Client: The target is a toxin from Vibrio quintilis: MYMMKLLLAPVAQSDLKHIWQFGVDNWGVTKSNQYIDAIKSAFLTLMKQPSIGLERPGLLQDLRSHSVKSHTIFYRVLTDRVEIIRILHNRQDPGLHL

The starting nanobody, numbered sequentially: QVQLVESGGGLVQAGDSLRLACAASGITFSLYTMGWFRQAPGKEREYIARISYRGGRTYYADSVKGRYTISRDNAKNTAYLQMNSLKPEDTANYYCAAALIDTGDENPDVYVYWGQGTQVTVSS

The two are predicted to dock like this:
Amino acid sequence: MYMMKLLLAPVAQSDLKHIWQFGVDNWGVTKSNQYIDAIKSAFLTLMKQPSIGLERPGLLQDLRSHSVKSHTIFYRVLTDRVEIIRILHNRQDPGLHL
Amino acid sequence: QVQLVESGGGLVQAGDSLRLACAASGITFSLYTMGWFRQAPGKEREYIARISYRGGRTYYADSVKGRYTISRDNAKNTAYLQMNSLKPEDTANYYCAAALIDTGDENPDVYVYWGQGTQVTVSS
């Protein structure tokens, strides 16, 4: 009843791949996996409590955001699922990437 | 387009072995925990096994422990299920599934992608 399903938009899957690969290239597999684990824990939090993210209507209608480490998860809450739209580094301008 | 395609099912005799494969495309395979479920006619889908996205940790349902072995080959984007000492009660449609979340493991709702299934039939 109270854990929504998770949907990763194609571009968000690409974001996650890039984050993982960047971590592997710069700090190695172990550190990169730990960073991805933190992002995955944030996904689980959003699946359980989808309303905790900041509303971001100035970017897109019904968009919310949730910070994890040096990244921000941009997502929407649909009827039965959380849709992850993008995972952007905090230094990226979300207006340019949404 | 994400696809998980199971193969290796078939008709076998009790005591036989089979190896199922699950070929994945459209995902970064090494980031996903891979799991196997099965469903016999008239029954609910049953969790069987999973292997963590790092390939080091495996978990099994009690009903198959000691008989089944899950593995993965990240270079081939493929997960495998080796099934030994098969019994008629192992007859089912076998599904592979992929999850980003490692802690919801036996709960099918944490698995975001599913294959179409491959039939295994074990005759006595």
């Amino acid at each position: 009843m109270y854990m929504m399903k998770l949907l990763l938009a194609p571009v968000a899957q690409s974001d996650l791949k890039h984050i993982w690969q960047f971590g592997v290239d710069n700090w190695g597999v172990t550190k990169s996996n730990q960073y991805i684990d933190a992002i995955k824990s944030a996904f689980l939090t959003l699946m359980k409590q989808p309303s905790i993210g900041l509303e971001r209507p100035g970017l897109l209608q019904d968009l919310r955001s949730h910070s994890v480490k040096s990244h921000t998860i941009f997502y929407r809450v649909l009827t039965d699922r959380v849709e992850i739209i993008r995972i952007l580094h905090n230094r990226q301008d979300p207006g340019l990437h949404l | 387009q994400v696809q998980l395609v199971e193969s290796g099912g078939g008709l076998v005799q009790a005591g036989d072995s089979l190896r199922l494969a699950c070929a994945a495309s459209g995902i970064t395979f090494s980031l996903y925990t891979m799991g196997w479920f099965r469903q016999a006619p008239g029954k609910e889908r049953e969790y069987i096994a999973r292997i963590s996205y790092r390939g080091g940790r495996t978990y099994y349902a009690d009903s198959v422990k000691g008989r089944y072995t899950i593995s993965r080959d990240n270079a081939k984007n493929t997960a495998y299920l080796q099934m030994n000492s098969l019994k008629p009660e192992d007859t089912a449609n076998y599904y592979c599934a992929a999850a980003l979340i490692d802690t919801g493991d036996e709960n099918p709702d944490v698995y975001v992608y599913w294959g179409q299934g491959t039939q295994v039939t074990v005759s006595s």

Consultant: Every structure and binding outcome here is a prediction from modelled complexes, not a measurement.

Client: The first candidate is Ile101→Leu in the binder's CDR3, where isoleucine rests against the target's Lys40 and Leu44. Is it worth synthesizing for tighter binding?

Consultant: No, it is predicted to bind worse. Leucine touches the same two residues, so the contacts don't explain the loss, though its different branching may fit this helix less well. The starting design remains the incumbent, our best so far.

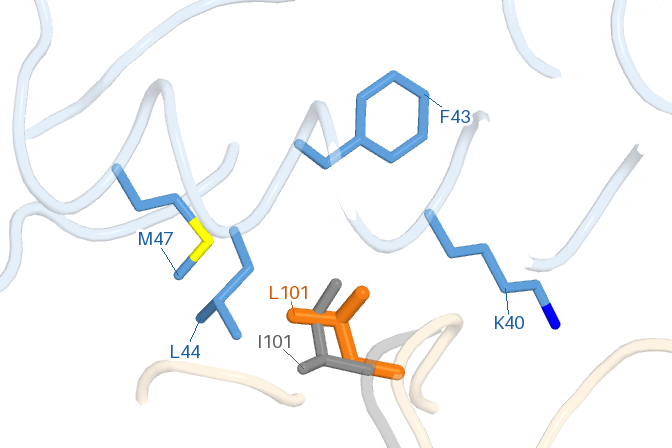
Ile101→Leu beside target Lys40, Phe43, Leu44 and Met47, with the old side chain gray, the new one orange and target residues blue. Only one of the repeated predictions is pictured each time, with dashes for its possible hydrogen bonds; the text goes by what most predictions agree on, which may be fewer bonds.

Client: In CDR1, Leu31 lies against the target's Leu16, Trp20 and Ile36, and its backbone hydrogen-bonds to Lys40. Is Leu31→Phe a help, a hindrance or neither?

Consultant: A predicted help. Phenylalanine keeps Leu16, Trp20 and the backbone bond, and touches Lys17 in place of Ile36. A broad aromatic ring probably covers this largely hydrophobic patch more fully. Phe31 joins the incumbent.

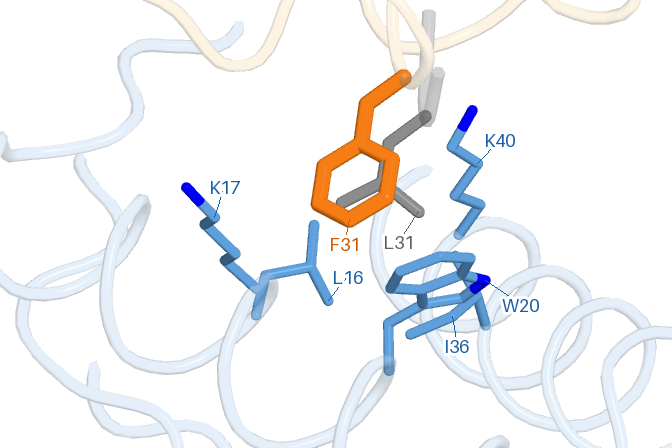
Leu31→Phe with target Leu16, Lys17, Trp20, Ile36 and Lys40.

Client: Now Phe31→Tyr, Tyr32→Arg and Ile101→Leu together. Phe31 sits as you describe, neighbouring Tyr32 grazes the target's Leu8 and Gln13, and Ile101 now contacts Lys40, Phe43, Leu44 and Met47. Gain, loss or wash?

Consultant: A large predicted loss, with no reliable binding arrangement. A hydroxyl in the hydrophobic patch or a new positive charge near the target's lysines could be costly, but no single edit can be blamed.

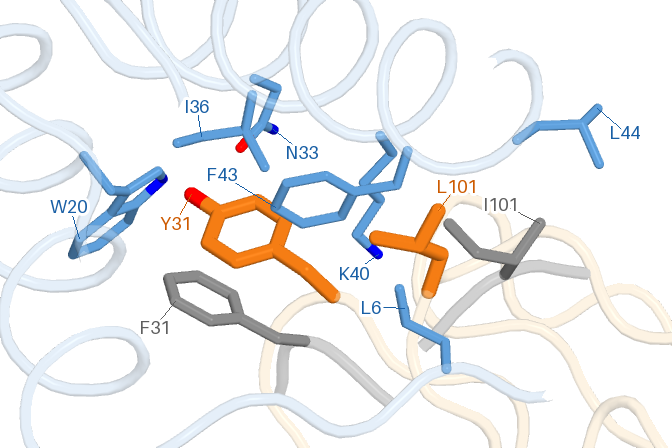
Ile101→Leu and Phe31→Tyr laid onto the earlier design's pose, near target Trp20, Ile36, Lys40, Phe43 and Leu44.

Client: Take Ile101→Leu alone, with Phe31 present and isoleucine touching those same four target residues. True or false: this candidate and the incumbent bind about equally?

Consultant: False; the candidate is predicted to bind worse. Leucine keeps Lys40, Leu44 and Met47 but misses Phe43. The two side chains are equally large and similarly hydrophobic, which points to shape.

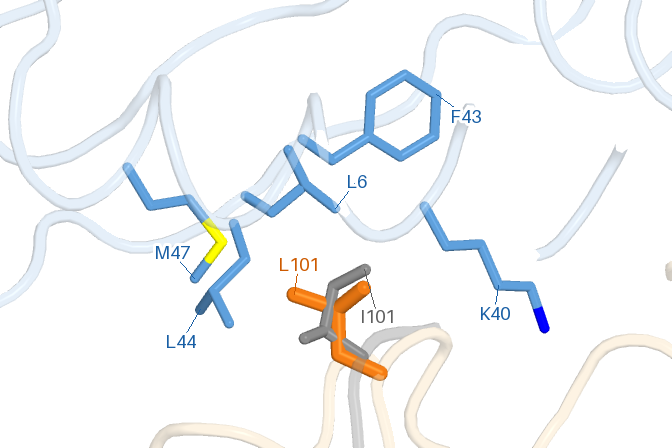
Ile101→Leu with target Leu6, Lys40, Phe43, Leu44 and Met47.

Client: The binder's Arg57, in CDR2, has no lasting contact with the target. State whether Arg57→Ser is favourable or unfavourable.

Consultant: Favourable in the predictions. Serine makes no lasting contact either, so the interface offers no direct explanation. An indirect effect on the loop or the overall charge is possible. Ser57 is carried forward.

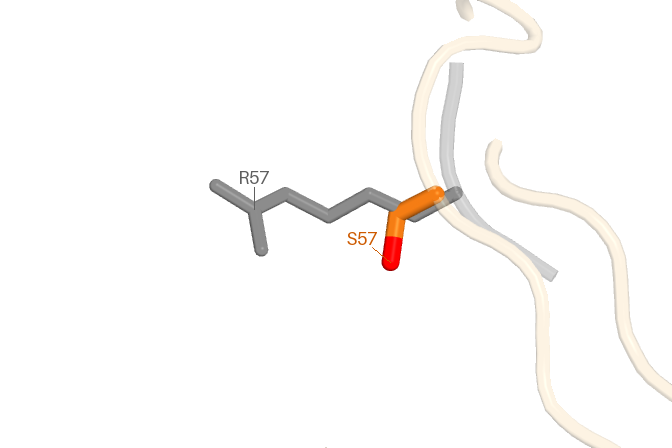
Arg57→Ser, with no target residue close enough to be drawn.

Client: With Ser57 in place, Ile101 still meets the target's Lys40, Phe43, Leu44 and Met47. Does Ile101→Leu do anything to binding here?

Consultant: Yes, it weakens predicted binding greatly. Again Phe43 drops out while the other three stay. Isoleucine's branch close to the backbone seems to suit this surface, though the contacts don't say why the penalty is larger now.

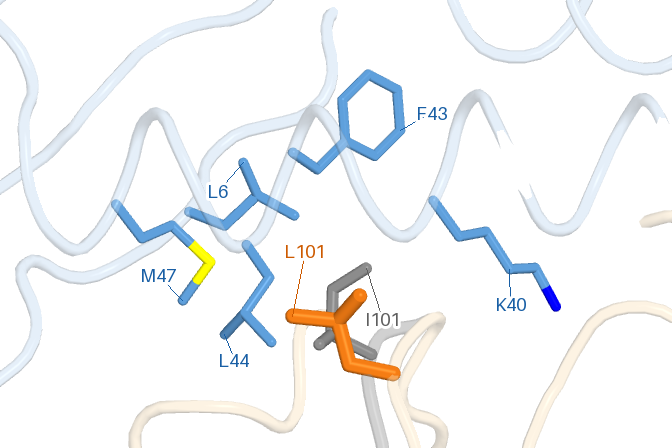
Ile101→Leu among target Leu6, Lys40, Phe43, Leu44 and Met47.

Client: Tyr53, in CDR2, hydrogen-bonds to the target's Asp37. Would a Tyr53→Arg candidate be worth making?

Consultant: No, it is expected to bind far worse, and it finds no convincing placement on the target. Arginine might seem a natural partner for aspartate, but here it would sit beside the binder's Arg54 and near the target's Lys40, possibly crowding positive charges together.

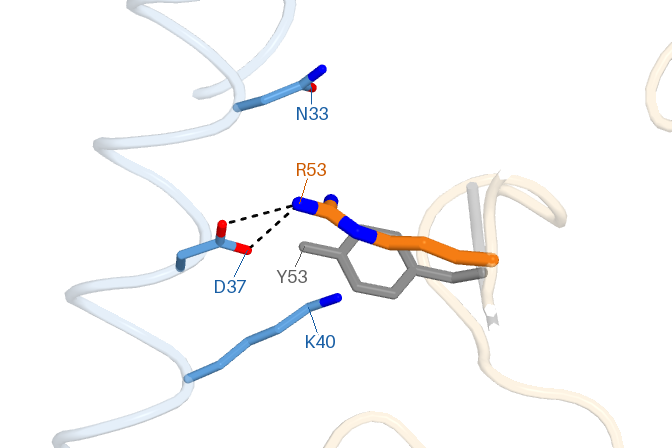
Tyr53→Arg with target Asn33, Asp37 and Lys40.

Client: What is your verdict on Ala99→Asn, Ile101→Leu and Thr103→Val, all in CDR3? Ala99 has no stable target contact, Ile101 has its usual four, and Thr103 leans on the target's Leu44.

Consultant: A predicted hindrance. Asn99 also stays clear of the target and Val103 keeps Leu44, but Leu101 holds only Met47. Given its showing alone, leucine is the likeliest cause, although this candidate doesn't isolate it.

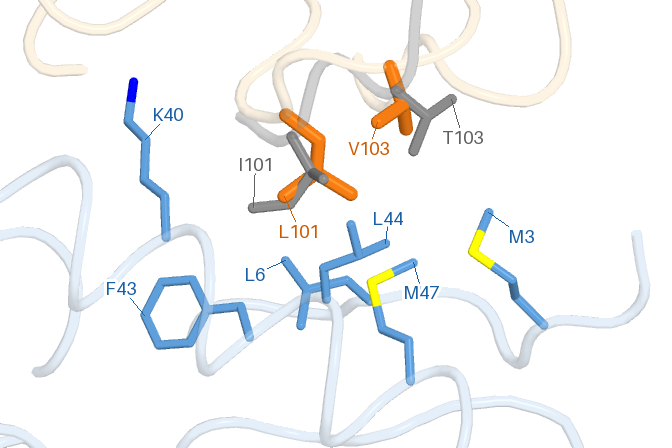
Ile101→Leu and Thr103→Val with target Met3, Leu6, Lys40, Phe43, Leu44 and Met47.

Client: Further along CDR3, Asp109 only brushes the target's Lys5. Quick check on Asp109→Tyr: gain, loss or wash?

Consultant: A wash, as modelled. Tyrosine spreads over the target's Met3, Met4 and Lys5. Elsewhere, binder Thr28 gains a backbone hydrogen bond to Gln13, Tyr53 meets Lys40 and Leu100 meets Leu8, while Tyr113 loses its hydrogen bond to Gln13. Extra contact need not improve a design, and the incumbent keeps Asp109.

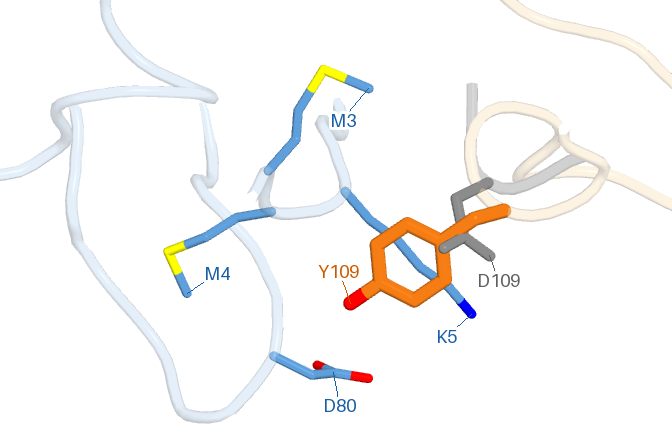
Asp109→Tyr with target Met3, Met4, Lys5 and Asp80.

Client: Consider Ser30→Gly, Ile101→Leu and Thr103→Val. Ser30, in CDR1, makes no regular target contact, Ile101 has its four partners, and Thr103 touches the target's Leu44. I claim this ties with the incumbent. True or false?

Consultant: False; its predicted binding is worse. Gly30 has no regular contact either, Val103 stays on Leu44, and Leu101 again lacks Phe43. That fits leucine's earlier behaviour, but the other edits may contribute.

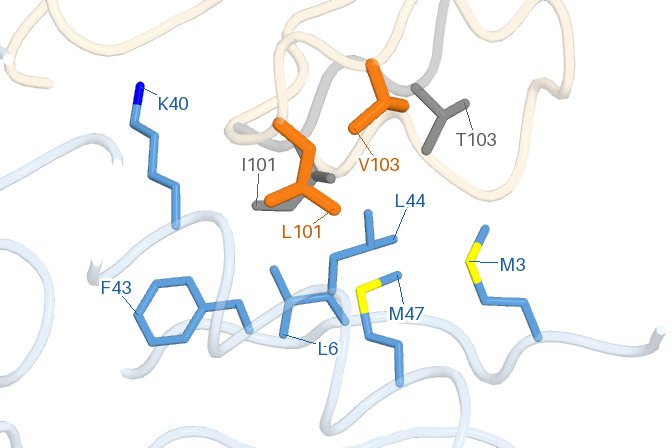
Ile101→Leu and Thr103→Val near target Met3, Leu6, Lys40, Phe43, Leu44 and Met47.

Client: Are Tyr53→Ser, Ala99→Asn and Thr103→Val jointly favourable or unfavourable? Beforehand, Tyr53 bonds to the target's Asp37, Ala99 has no steady partner and Thr103 contacts Leu44.

Consultant: Favourable, by prediction. Ser53 hydrogen-bonds to the target's Lys40 instead, Val103 shifts to Met3, and binder Leu100 picks up Leu8. Asn99 still has no steady partner. A small hydroxyl group plausibly suits the lysine, as valine suits methionine, but the credit can't be divided. All three edits enter the incumbent.

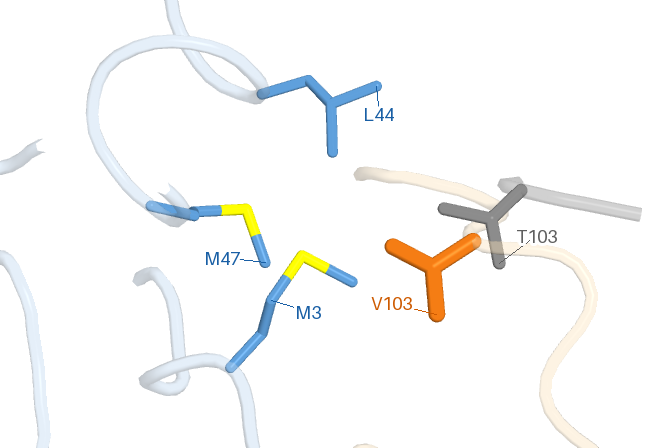
Thr103→Val with target Met3, Leu44 and Met47.

Client: In CDR2, Arg54 lies along the target's Asn33 and forms a salt bridge with Asp37. Does Arg54→Gly affect binding at all?

Consultant: Yes, predicted binding falls sharply. Glycine holds neither partner, and the neighbouring Ser53 loses its bond to Lys40. Arginine's reach and charge probably anchor this loop to the helix, and glycine may also make the loop floppier.

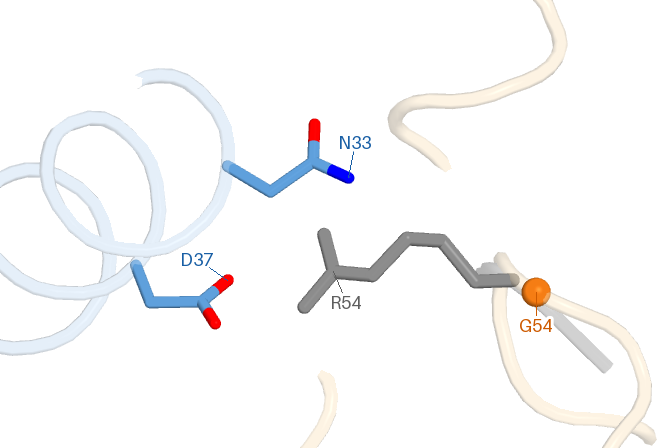
Arg54→Gly with target Asn33 and Asp37.

Client: Phe31 now covers the target's Leu16, Lys17, Trp20 and Ile36, with its backbone bonded to Lys40. Is the reversal Phe31→Leu worth synthesizing?

Consultant: No, it is modelled as binding much worse. Leucine gives up only Lys17, but binder Ser53 and Leu100 both lose hold of Lys40, even as Val103 gains Leu44. This suggests the ring also helps seat the other loops.

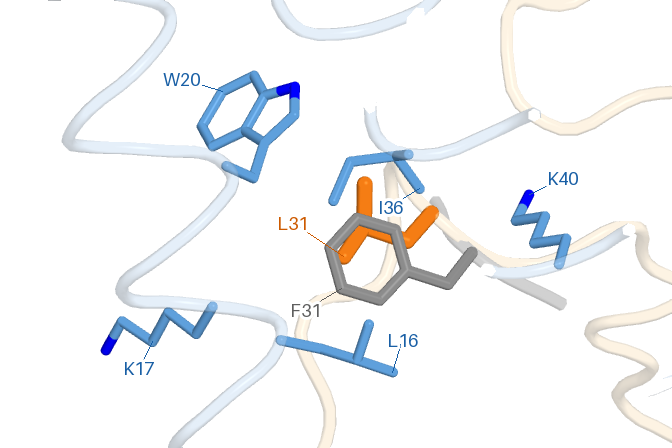
Phe31→Leu with target Leu16, Lys17, Trp20, Ile36 and Lys40.

Client: Gly26 in CDR1 skims the target's Gln13, Arg54 holds Asn33 and Asp37, and Leu100 in CDR3 nestles against Leu8, Lys40 and Phe43. Do Gly26→Asp, Arg54→Asn and Leu100→Lys together help, hinder or neither?

Consultant: They are predicted to hinder severely, leaving no trustworthy complex. Asparagine cannot form the salt bridge, and lysine would bring a charge onto a greasy surface beside the target's own Lys40. Either could be damaging, and the share of Asp26 is unknown.

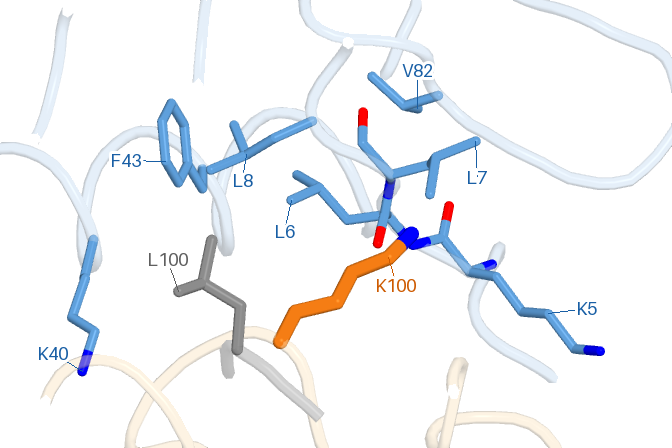
Leu100→Lys laid onto the earlier design's pose, near target Leu6, Leu8, Lys40 and Phe43.

Client: Try Phe31→Leu, Val103→Asp and Tyr111→Ile. Phe31 fills its patch around the target's Trp20, Val103 touches Met3, and Tyr111 in CDR3 has no persistent contact. Gain, loss or wash?

Consultant: A heavy computed loss. Leu31 misses Lys17 and Ile36, Asp103 leaves Met3 and just grazes Leu44, and Ile111 stays uninvolved. Binder Ser53 and Ile101 lose Lys40, while Leu100 gains Leu16 and Val110 gains Met47. The edit at 31 is very costly alone, so we can't tell what the others add.

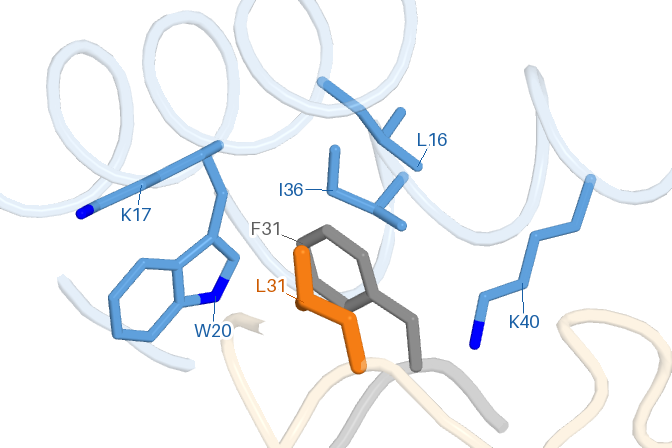
Phe31→Leu beside target Leu16, Lys17, Trp20, Ile36 and Lys40.

Client: Ile101 spans the target's Lys40, Phe43, Leu44 and Met47. True or false: an Ile101→Val candidate binds about as well as the incumbent?

Consultant: False; it is expected to bind worse. Valine retains only Leu44 and Met47. Nearby, binder Leu100 gains Leu16 and Val103 trades Met3 for Leu44. Valine branches like isoleucine but is one carbon shorter, so this site apparently needs both the branching and the length.

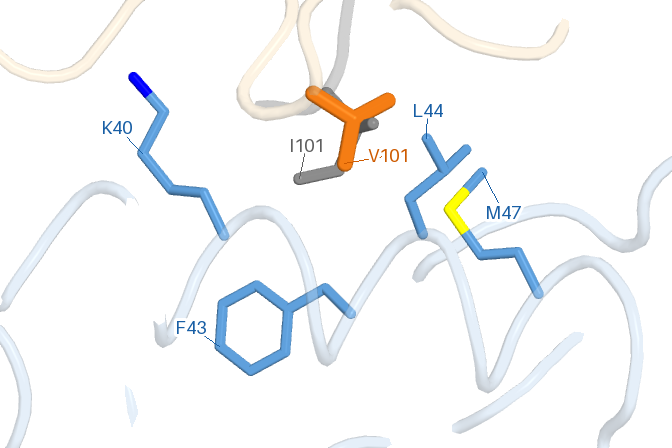
Ile101→Val with target Lys40, Phe43, Leu44 and Met47.

Client: Thr28, in CDR1, makes only glancing contact with the target's Gln13 and Lys17. Is Thr28→Tyr favourable or unfavourable?

Consultant: Neither; the prediction looks neutral. Tyrosine settles more fully onto both residues, but binder Ser53 loses its hydrogen bond to Lys40. The changes may offset each other, or this polar edge may offer little to gain. Thr28 stays.

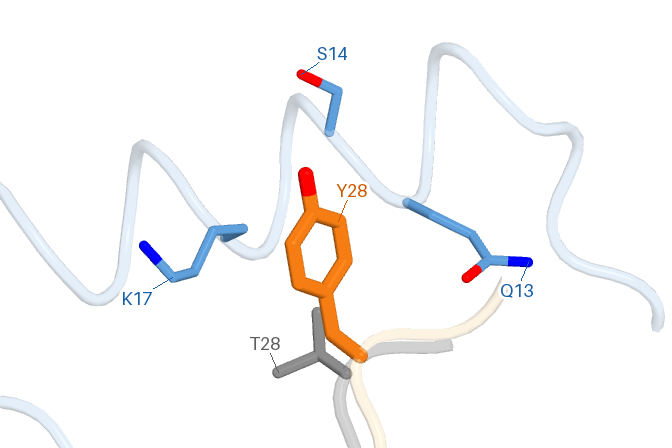
Thr28→Tyr with target Gln13, Ser14 and Lys17.

Client: Do Phe31→Leu, Ser53→Tyr and Asn99→Glu together change binding? Phe31 contacts the target's Leu16, Lys17, Trp20 and Ile36, Ser53 bonds to Lys40, and Asn99 has no steady partner.

Consultant: Yes, they weaken it markedly in the predictions. Leu31 keeps only Trp20, Ile36 and the backbone bond, Tyr53 returns to Asp37, and Glu99 finds no partner. Binder Val103 loses Met3, and new contacts from Tyr32 to Gln13, Leu100 to Leu16 and Asp109 to Lys5 don't compensate. Losing the ring at 31 could be explanation enough.

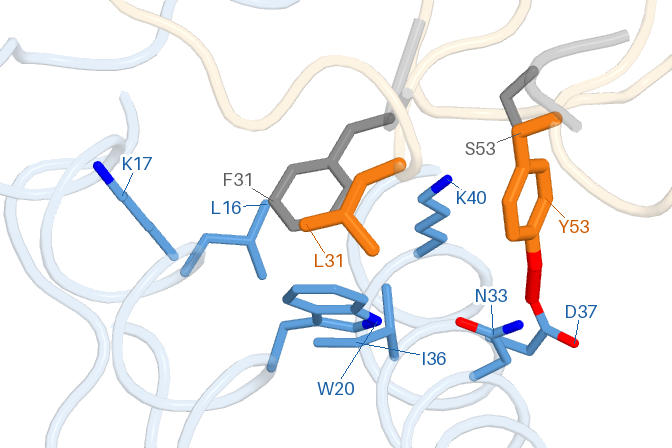
Phe31→Leu and Ser53→Tyr with target Leu16, Lys17, Trp20, Asn33, Ile36, Asp37 and Lys40.

Client: Which design comes out best overall?

Consultant: The incumbent, carrying Leu31→Phe, Tyr53→Ser, Arg57→Ser, Ala99→Asn and Thr103→Val. It is predicted to bind far better than the start, with moderate confidence in its interface.

Its sequence is: QVQLVESGGGLVQAGDSLRLACAASGITFSFYTMGWFRQAPGKEREYIARISSRGGSTYYADSVKGRYTISRDNAKNTAYLQMNSLKPEDTANYYCAANLIDVGDENPDVYVYWGQGTQVTVSS

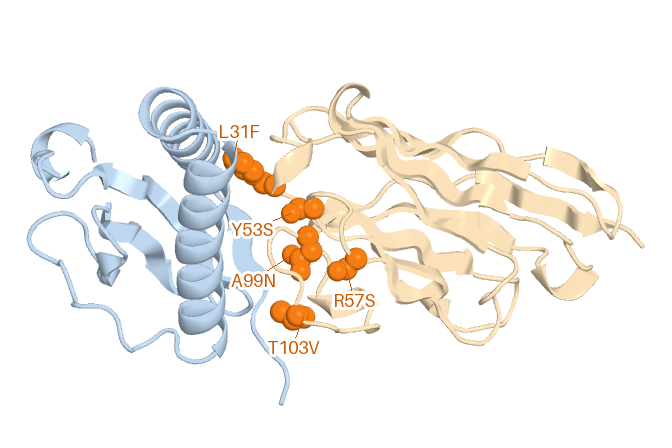
The whole final complex, with the target pale blue, the binder pale orange and side chains that differ from the start as orange spheres.

Client: So what does this target want from a binder?

Consultant: The predictions favor close hydrophobic fit, supported by polar anchors. They favor phenylalanine at binder position 31, over the target's Leu16, Lys17, Trp20 and Ile36, and isoleucine at 101, against Lys40, Phe43, Leu44 and Met47. Arg54 supplies the salt bridge to Asp37. Leu100 covers Leu8 and Phe43, though it is never varied alone. All three binder loops meet the target's Lys40.

Ser53, Asn99 and Val103 are favored as a set, with serine bonding to Lys40 and valine touching Met3. Ser57 helps without a direct contact.

The predictions argue against leucine at 31, leucine or valine at 101, arginine at 53 and glycine at 54. A charge at 100 or 103 is suspect, but appears only alongside other edits. Tyrosine at 28 or 109 adds contact with no predicted gain in binding.